Scientist: The target is a DUF1327 domain-containing protein from Providencia, with this sequence: MSKKYEYSANDFTHTDSAISVQVCVSPSNFDLLPIFTLSVRVEKKDGEDINYYRAEAIKKAKEVIADIAEDAAQGDLHQNKAEFSGVIVTSGDLSLEERVTALEKQLTDMQATSCEISASMAVLHATNLLVNESVRETCKAMGVEKASLDTIHEEIHNKLNGILKKGL

The starting minibinder is: GKKAFRRFSKTVVKATKKFQKDLKEIPKQAKKNGNTPEFIRKLKEIIDNFLDDLQKAFRGFLRNL

The predicted pose of the binder on its target:
């Protein structure tokens, strides 16, 4: 394998003195869904174009990941210095083989996280089925029309889909 | 990880129990009033509250992954 991961810089956002850049790390053969994303700030510099900020953001992202990994290796009580969203920490200053092993562990952890999300969605689906059954039984006992019941079920379905869509 | 999912599951169970309790009370209240539109209104209200509780639980779960 010549290259396992790709770095891309997207979503440039201006702040007072810096440009915030979202750096995504993806497997080389699967770039539709990044493994993780981090936000990197690059100081504004007169006369520079977007290619400068892209290159600097990727450089800083690699440095920050290494710095976090070093801090995490030093102790469980220290806070990481990184300003991240959704980043998984790896150990710093490692050989190539050690870095690959750490990234493989991160992938396994992300797969475990994906399983937990799927399980939470299954819990929501099972809960929805239980609620719909309880509503149907109560509505039948009260003599509620089928059309009104169908409207209520449609409202539940739409709101649940909204929860899943916004959460993802 | 595992802690976030366990917390989520506990919260969902609590919300479901509250919903079932509220659902049992509506027919008693509507029966006193003899009013099907009032029953439908109250039913939609507890459903909305329940779904709001689920939304908060799921958002909290995602924040703690």
């Amino acid at each position: 394998m010549s290259k396992k991961y790709e770095y891309s810089a997207n979503d440039f956002t201006h702040t007072d003195s810096a440009i915030s850049v979202q750096v995504c790390v993806s497997p080389s053969n699967f770039d539709l869904l990044p493994i993780f994303t981090l936000s990197v700030r690059v100081e504004k510099k007169d006369g520079e174009d977007i290619n400068y900020y892209r290159a600097e953001a990727i450089k800083k992202a690699k440095e920050v990941i290494a710095d976090i990994a070093e801090d995490a290796a030093q102790g469980d009580l220290h806070q990481n210095k990184a300003e991240f969203s959704g980043v998984i920490v790896t150990s710093g200053d490692l050989s190539l083989e050690e870095r690959v092993t750490a990234l493989e562990k991160q992938l396994t952890d992300m797969q475990a996280t994906s399983c937990e999300i799927s399980a939470s969605m299954a819990v929501l689906h099972a809960t929805n089925l239980l609620v719909n059954e309880s509503v149907r039984e109560t509505c039948k006992a009260m003599g509620v029309e089928k059309a009104s019941l169908d409207t209520i079920h449609e409202e539940i379905h739409n709101k649940l889909n909204g929860i899943l869509k916004k959460g993802l | 990880g595992k802690k976030a999912f366990r917390r989520f599951s506990k919260t969902v169970v609590k919300a479901t129990k509250k919903f079932q309790k509220d659902l049992k009370e509506i027919p008693k209240q509507a029966k006193k009033n003899g009013n099907t539109p009032e029953f439908i209104r109250k039913l939609k209200e507890i459903i909305d509250n329940f779904l709001d509780d689920l939304q908060k639980a799921f958002r909290g779960f995602l924040r703690n992954l």

All structures and outcomes here are computed predictions, and none is confirmed by experiment.

The first trial is I40K+Q55D. On the binder's second helix, Ile40 rests against target Val144, and Gln55 against target Ile163. What happens?

Colleague: Predicted binding is much stronger, so both mutations stay. Lys40 leaves the interface, while Asp55 still meets Ile163. Binder Gln20 gains a hydrogen bond to target Ser134, and binder Asn35 a backbone one to target Met142. An acid may suit the nearby target Lys166, but neither mutation can be credited alone.

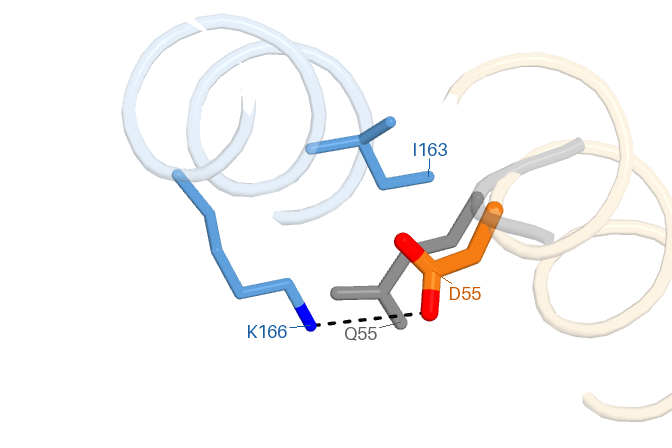
Q55D near target Ile163 and Lys166, with the old side chain gray, the new one orange and target residues blue. Dashes in these pictures mark polar contacts in a single prediction; the description keeps to bonds found in a majority of the models.

Scientist: What about P27G+F61I? Pro27, in the binder's loop, touches target Met142, and Phe61 covers target Glu116, Ile117 and Ser120.

Colleague: The pair is expected to hurt badly and is dropped. The model cannot place the binder reliably. Glycine may loosen the loop, or isoleucine may cover less surface than the ring.

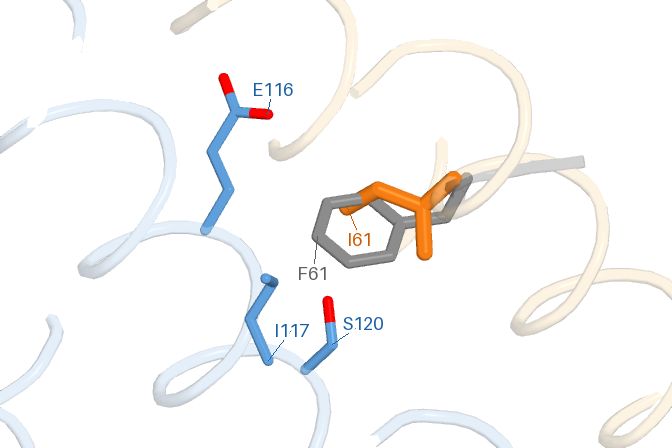
F61I beside target Glu116, Ile117 and Ser120.

Scientist: And F58R? That binder phenylalanine lies against target Leu124, Ile163 and Leu164.

Colleague: Predicted binding is weaker, so Phe58 stays. Arginine reaches target Ile163, Lys166 and Leu168 but loses Leu124 and Leu164. A charged side chain is probably a poor substitute for a ring in this hydrophobic patch.

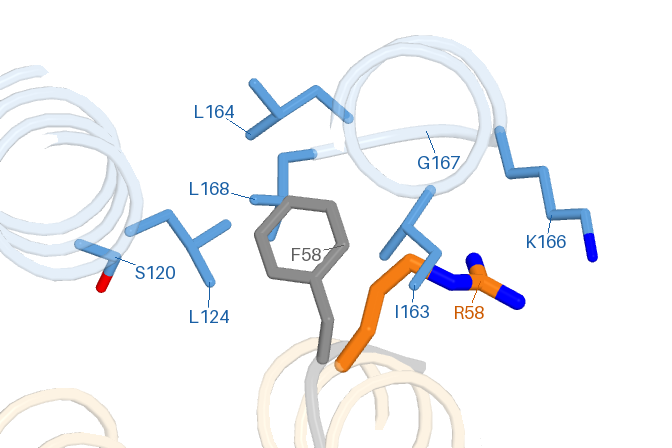
F58R among target Leu124, Ile163, Leu164, Lys166 and Leu168.

Scientist: Take G1R+F19T+P27F+L54N. Binder Gly1 grazes target Glu116, Phe19 sits on target Val131 and Val135, and Pro27 on target Met142. Leu54 only brushes target Leu124, Thr127, Leu160 and Ile163.

Colleague: That design is far less likely to bind, by the model, and is set aside. No dependable complex emerges. Turning both Phe19 and Leu54 polar plausibly costs hydrophobic packing, though the blame can't be divided among the four mutations.

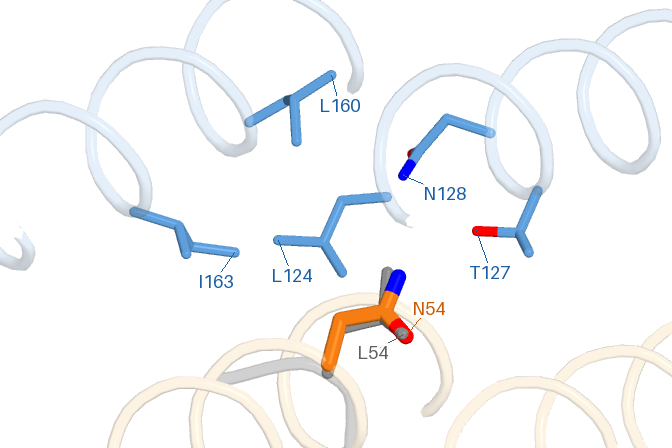
L54N with target Leu124, Thr127, Asn128, Leu160 and Ile163.

Scientist: What does R59H do? Binder Arg59 is close to the like charge of target Lys166.

Colleague: Predicted binding is about the same, and Arg59 is retained. Histidine touches target Ile163 and Lys166 and hydrogen-bonds to the backbone of target Gly167. The charge pairing may have cost little to begin with.

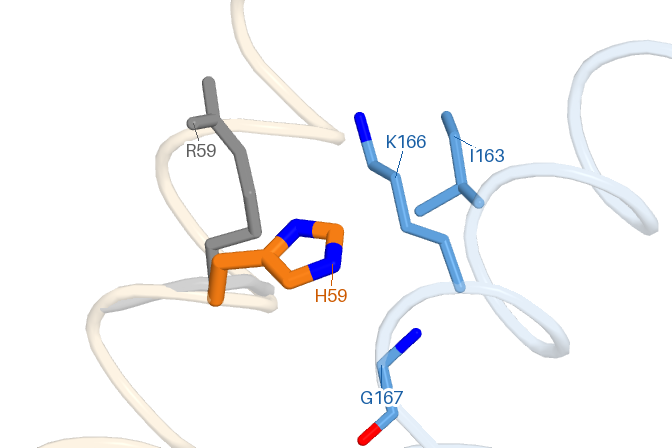
R59H near target Ile163, Lys166 and Gly167.

Scientist: How about D55Y, where the binder's aspartate touches target Ile163?

Colleague: It is expected to hurt a great deal, so Asp55 remains. Tyrosine still meets Ile163, but the backbone hydrogen bond from binder Asn35 to target Met142 disappears. The ring may shift the binder, and it removes a negative charge near target Lys166.

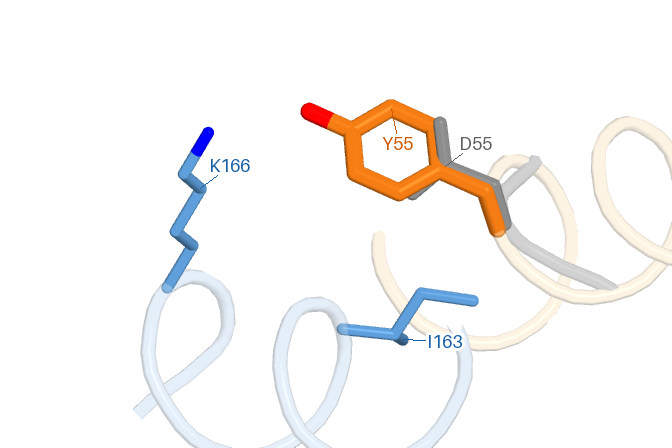
D55Y beside target Ile163 and Lys166.

Scientist: Consider L54S. Binder Leu54 has only light contact with target Leu124, Thr127, Leu160 and Ile163.

Colleague: Predicted binding is much weaker, and the leucine is kept. With serine, the binder's placement becomes uncertain. Those light contacts don't explain such a loss. Leucine may fill space between the helices or support the binder's own fold, which a small polar residue would do poorly.

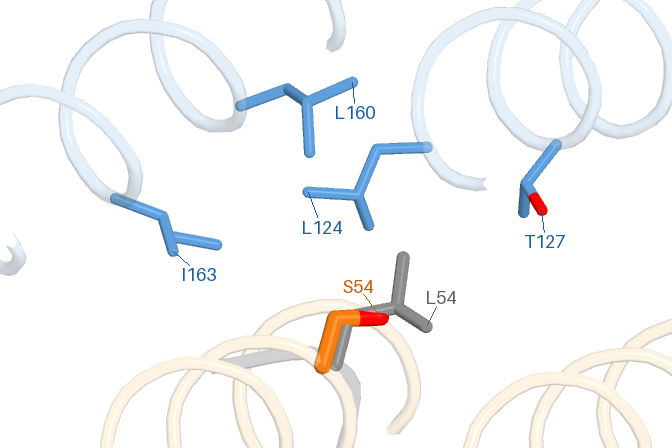
L54S amid target Leu124, Thr127, Leu160 and Ile163.

Scientist: And F50A+L54N? Binder Phe50 leans on target Thr127 and Val131, one helical turn from Leu54 and its light contacts.

Colleague: By the model, this version is much less likely to bind, and it is discarded. It has no trustworthy docked arrangement. Removing the ring and making its neighbor polar probably hollows out the hydrophobic face, although Phe50's share is unclear.

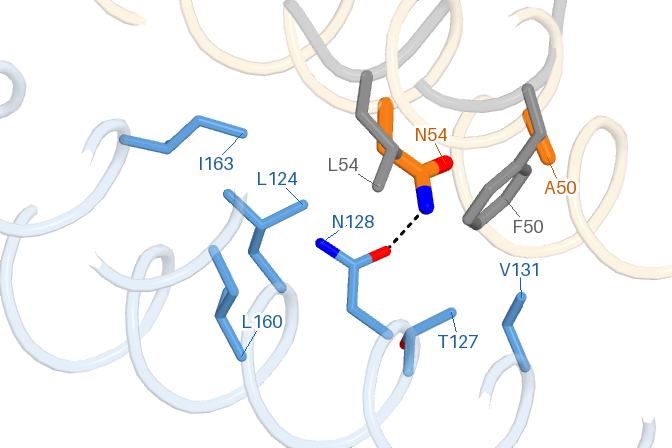
F50A+L54N with target Leu124, Thr127, Asn128, Val131, Leu160 and Ile163.

Scientist: Next is A30G+I47L+F58K+F61Y. Binder Ala30 skims target Met142, and Ile47 touches target Ile156. Phe58 meets target Leu124, Ile163 and Leu164, while Phe61 covers target Glu116, Ile117 and Ser120.

Colleague: The set is expected to hurt, so none of it carries forward. Gly30 loses contact and Leu47 keeps Ile156. Lys58 hydrogen-bonds to the target backbone at Ile163 and Lys166, and Tyr61 to Glu116 and Ser120, but they give up Leu124, Leu164 and Ile117. As with F58R, polar groups seem not to repay lost hydrophobic contact.

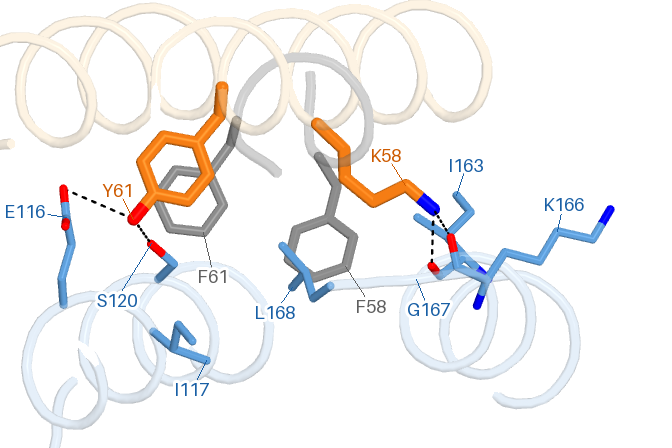
F58K+F61Y near target Glu116, Ile117, Ser120, Ile163 and Lys166.

Scientist: What about A30I+L54V+F61K+L65I? Binder Ala30 and Leu54 have the same light contacts, Phe61 spans target Glu116, Ile117 and Ser120, and terminal Leu65 touches Glu116 and Ile117.

Colleague: Predicted binding weakens, and these are dropped too. Ile30 settles against target Met142 and Val54 retains light contact, but Lys61 only grazes Glu116 and Ser120, and Ile65 makes no lasting contact. Losing the grip around Ile117 is one possible cause.

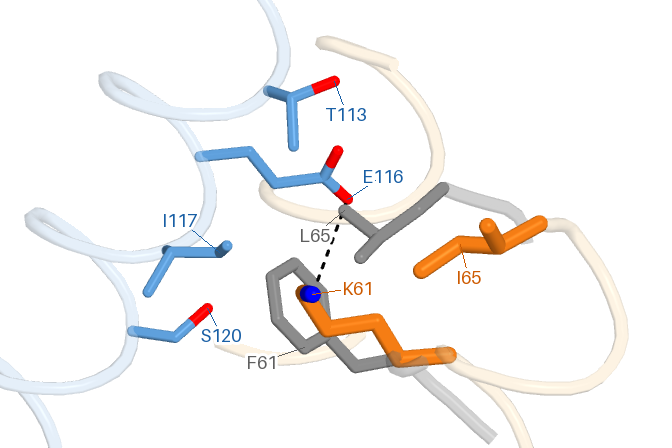
F61K+L65I beside target Thr113, Glu116, Ile117 and Ser120.

Scientist: And L51Y? That leucine, midway along the binder's second helix, lies against target Lys159 and Leu160.

Colleague: It is more likely to bind, by the model, and becomes the best design so far. Tyr51 hydrogen-bonds to target Asn128 and contacts target Val131, Ile156, Lys159 and Ile163. Tyrosine seems suited to bridging these target helices, with its ring on nonpolar surface and its hydroxyl reaching a polar partner.

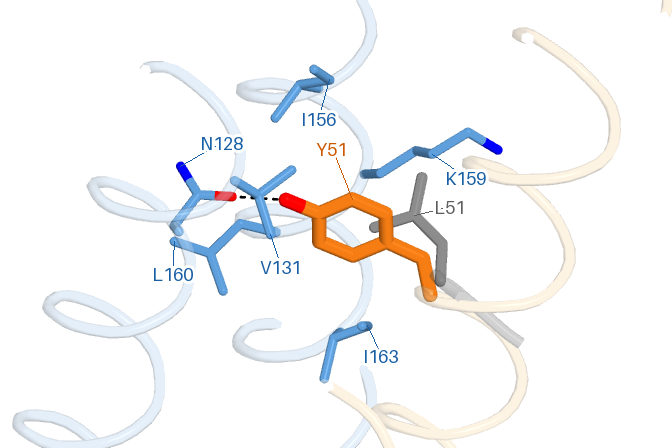
L51Y among target Asn128, Val131, Ile156, Lys159, Leu160 and Ile163.

Scientist: Then Y51W+D55V? Binder Tyr51 has those contacts, and Asp55, still against target Ile163, now forms a salt bridge with target Lys166.

Colleague: Predicted binding is far weaker, so Tyr51 and Asp55 stay. The model finds no convincing fit. Tryptophan is bulkier and lacks the hydroxyl, while valine cannot form the salt bridge, so either could be responsible.

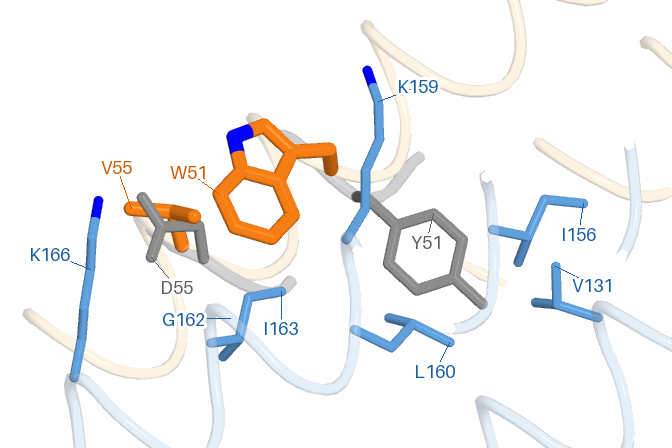
Y51W+D55V near target Val131, Ile156, Lys159, Ile163 and Lys166.

Scientist: What does F19E do? Phe19, on the binder's first helix, rests on target Val131.

Colleague: This is expected to hurt severely, and it is rejected. Glutamate makes only glancing contact with target Val131 and Ser134. Binder Tyr51 also loses Val131, and binder Asp55 its salt bridge. A charge on this nonpolar surface probably unsettles the wider interface.

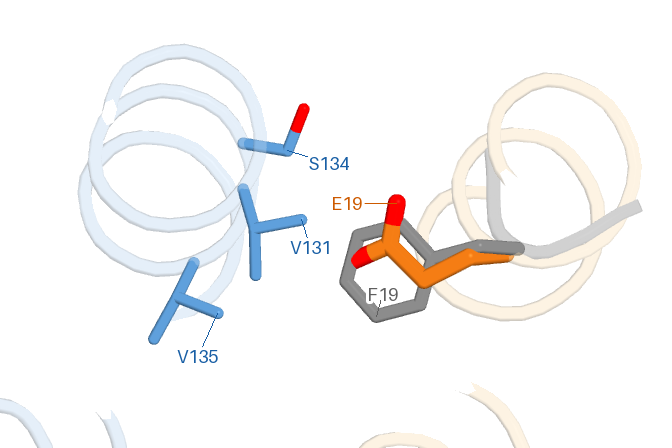
F19E beside target Val131, Ser134 and Val135.

Scientist: Now F5L+S9K+A30G+L65V. Binder Phe5 touches target Ala119, Ser120 and Val123, and Ser9 brushes Val123. Ala30 skims target Met142, and Leu65 meets target Ile117.

Colleague: Predicted binding is stronger, and all four join the best design so far. Leu5 keeps Ala119 and Ser120, Lys9 lies against Val123, Gly30 makes no steady contact, and Val65 moves to target Thr113 and Glu116. Binder Phe19 regains target Val135, and binder Gln20 its hydrogen bond to target Ser134. The first helix may sit better, but no single mutation is isolated.

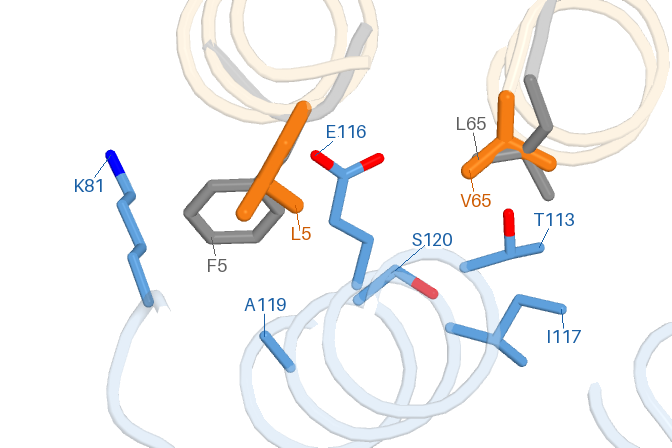
F5L+L65V near target Thr113, Glu116, Ile117, Ala119 and Ser120, with the old binder overlaid on the new pose.

Scientist: How about F8T+N35H+I47Y+L54Y? Binder Phe8 covers target Ser120, Val123 and Leu124, and Asn35 hydrogen-bonds to the target backbone at Gly143 and Glu145. Ile47 touches target Ile156 and Lys159, and Leu54 touches Leu124.

Colleague: The model makes this one far less likely to bind, so it isn't kept. Its position on the target is unresolved. Threonine may leave a gap, the tyrosines may crowd the interface, or histidine may disrupt the loop's hydrogen bonds.

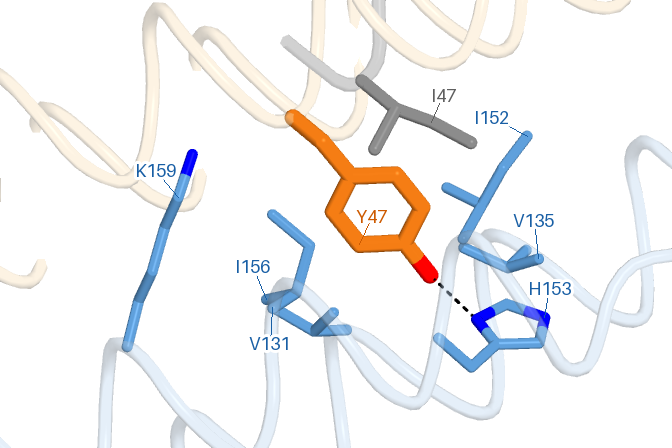
I47Y among target Val131, Val135, Ile152, His153, Ile156 and Lys159.

Scientist: And G1S, where the binder's first residue grazes target Glu116?

Colleague: It is expected to make little difference, and Gly1 stays. Serine hydrogen-bonds to Glu116 through its backbone, but a bond at a chain end, which is probably mobile, may be worth little.

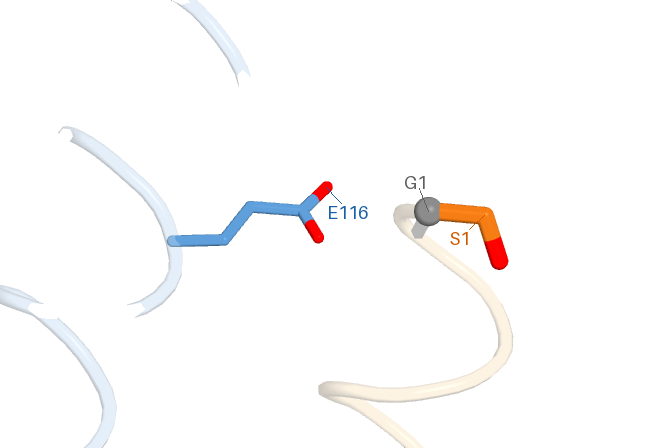
G1S next to target Glu116.

Scientist: What about K44R? Binder Lys44 forms a salt bridge with target Glu155.

Colleague: Predicted binding is essentially unchanged, so Lys44 remains. Arginine preserves the salt bridge and also lies against Glu155, suggesting that either positive side chain serves.

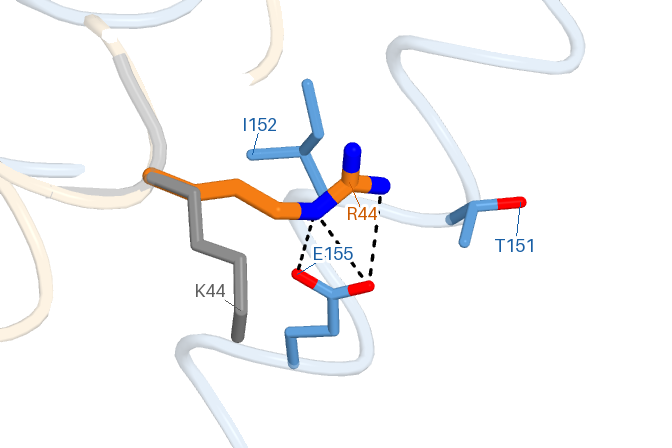
K44R near target Thr151, Ile152 and Glu155, with the old binder overlaid on the new pose.

Scientist: Which design is best overall?

Colleague: The one carrying F5L+S9K+A30G+I40K+L51Y+Q55D+L65V, whose predicted binding is much stronger than the starting design's: GKKALRRFKKTVVKATKKFQKDLKEIPKQGKKNGNTPEFKRKLKEIIDNFYDDLDKAFRGFLRNV

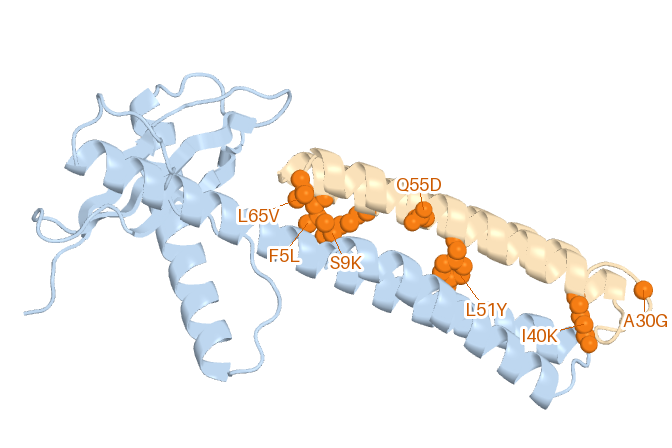
The whole final complex, with the target pale blue, the binder pale orange and side chains that differ from the start as orange spheres.

Scientist: So what does this target want from a binder?

Colleague: The predictions favor a hydrophobic face spread over both binder helices. Single mutations support an aromatic Phe19 against target Val131 and Val135, a nonpolar Leu54 by target Leu124, and Phe58 against Leu124 and Ile163. They also favor binder Tyr51, whose hydroxyl reaches target Asn128, and an acidic Asp55 near target Lys166. Binder Phe8, Ile47, Phe50 and Phe61 extend the hydrophobic face, though they change only alongside other mutations. Binder position 44 takes lysine or arginine opposite target Glu155, and positions 1 and 59 tolerate the replacements tried.

The predictions argue against charges at binder positions 19 and 58, a small polar residue at 54, a bulky ring at 55, and trading hydrophobic contact for extra hydrogen bonds.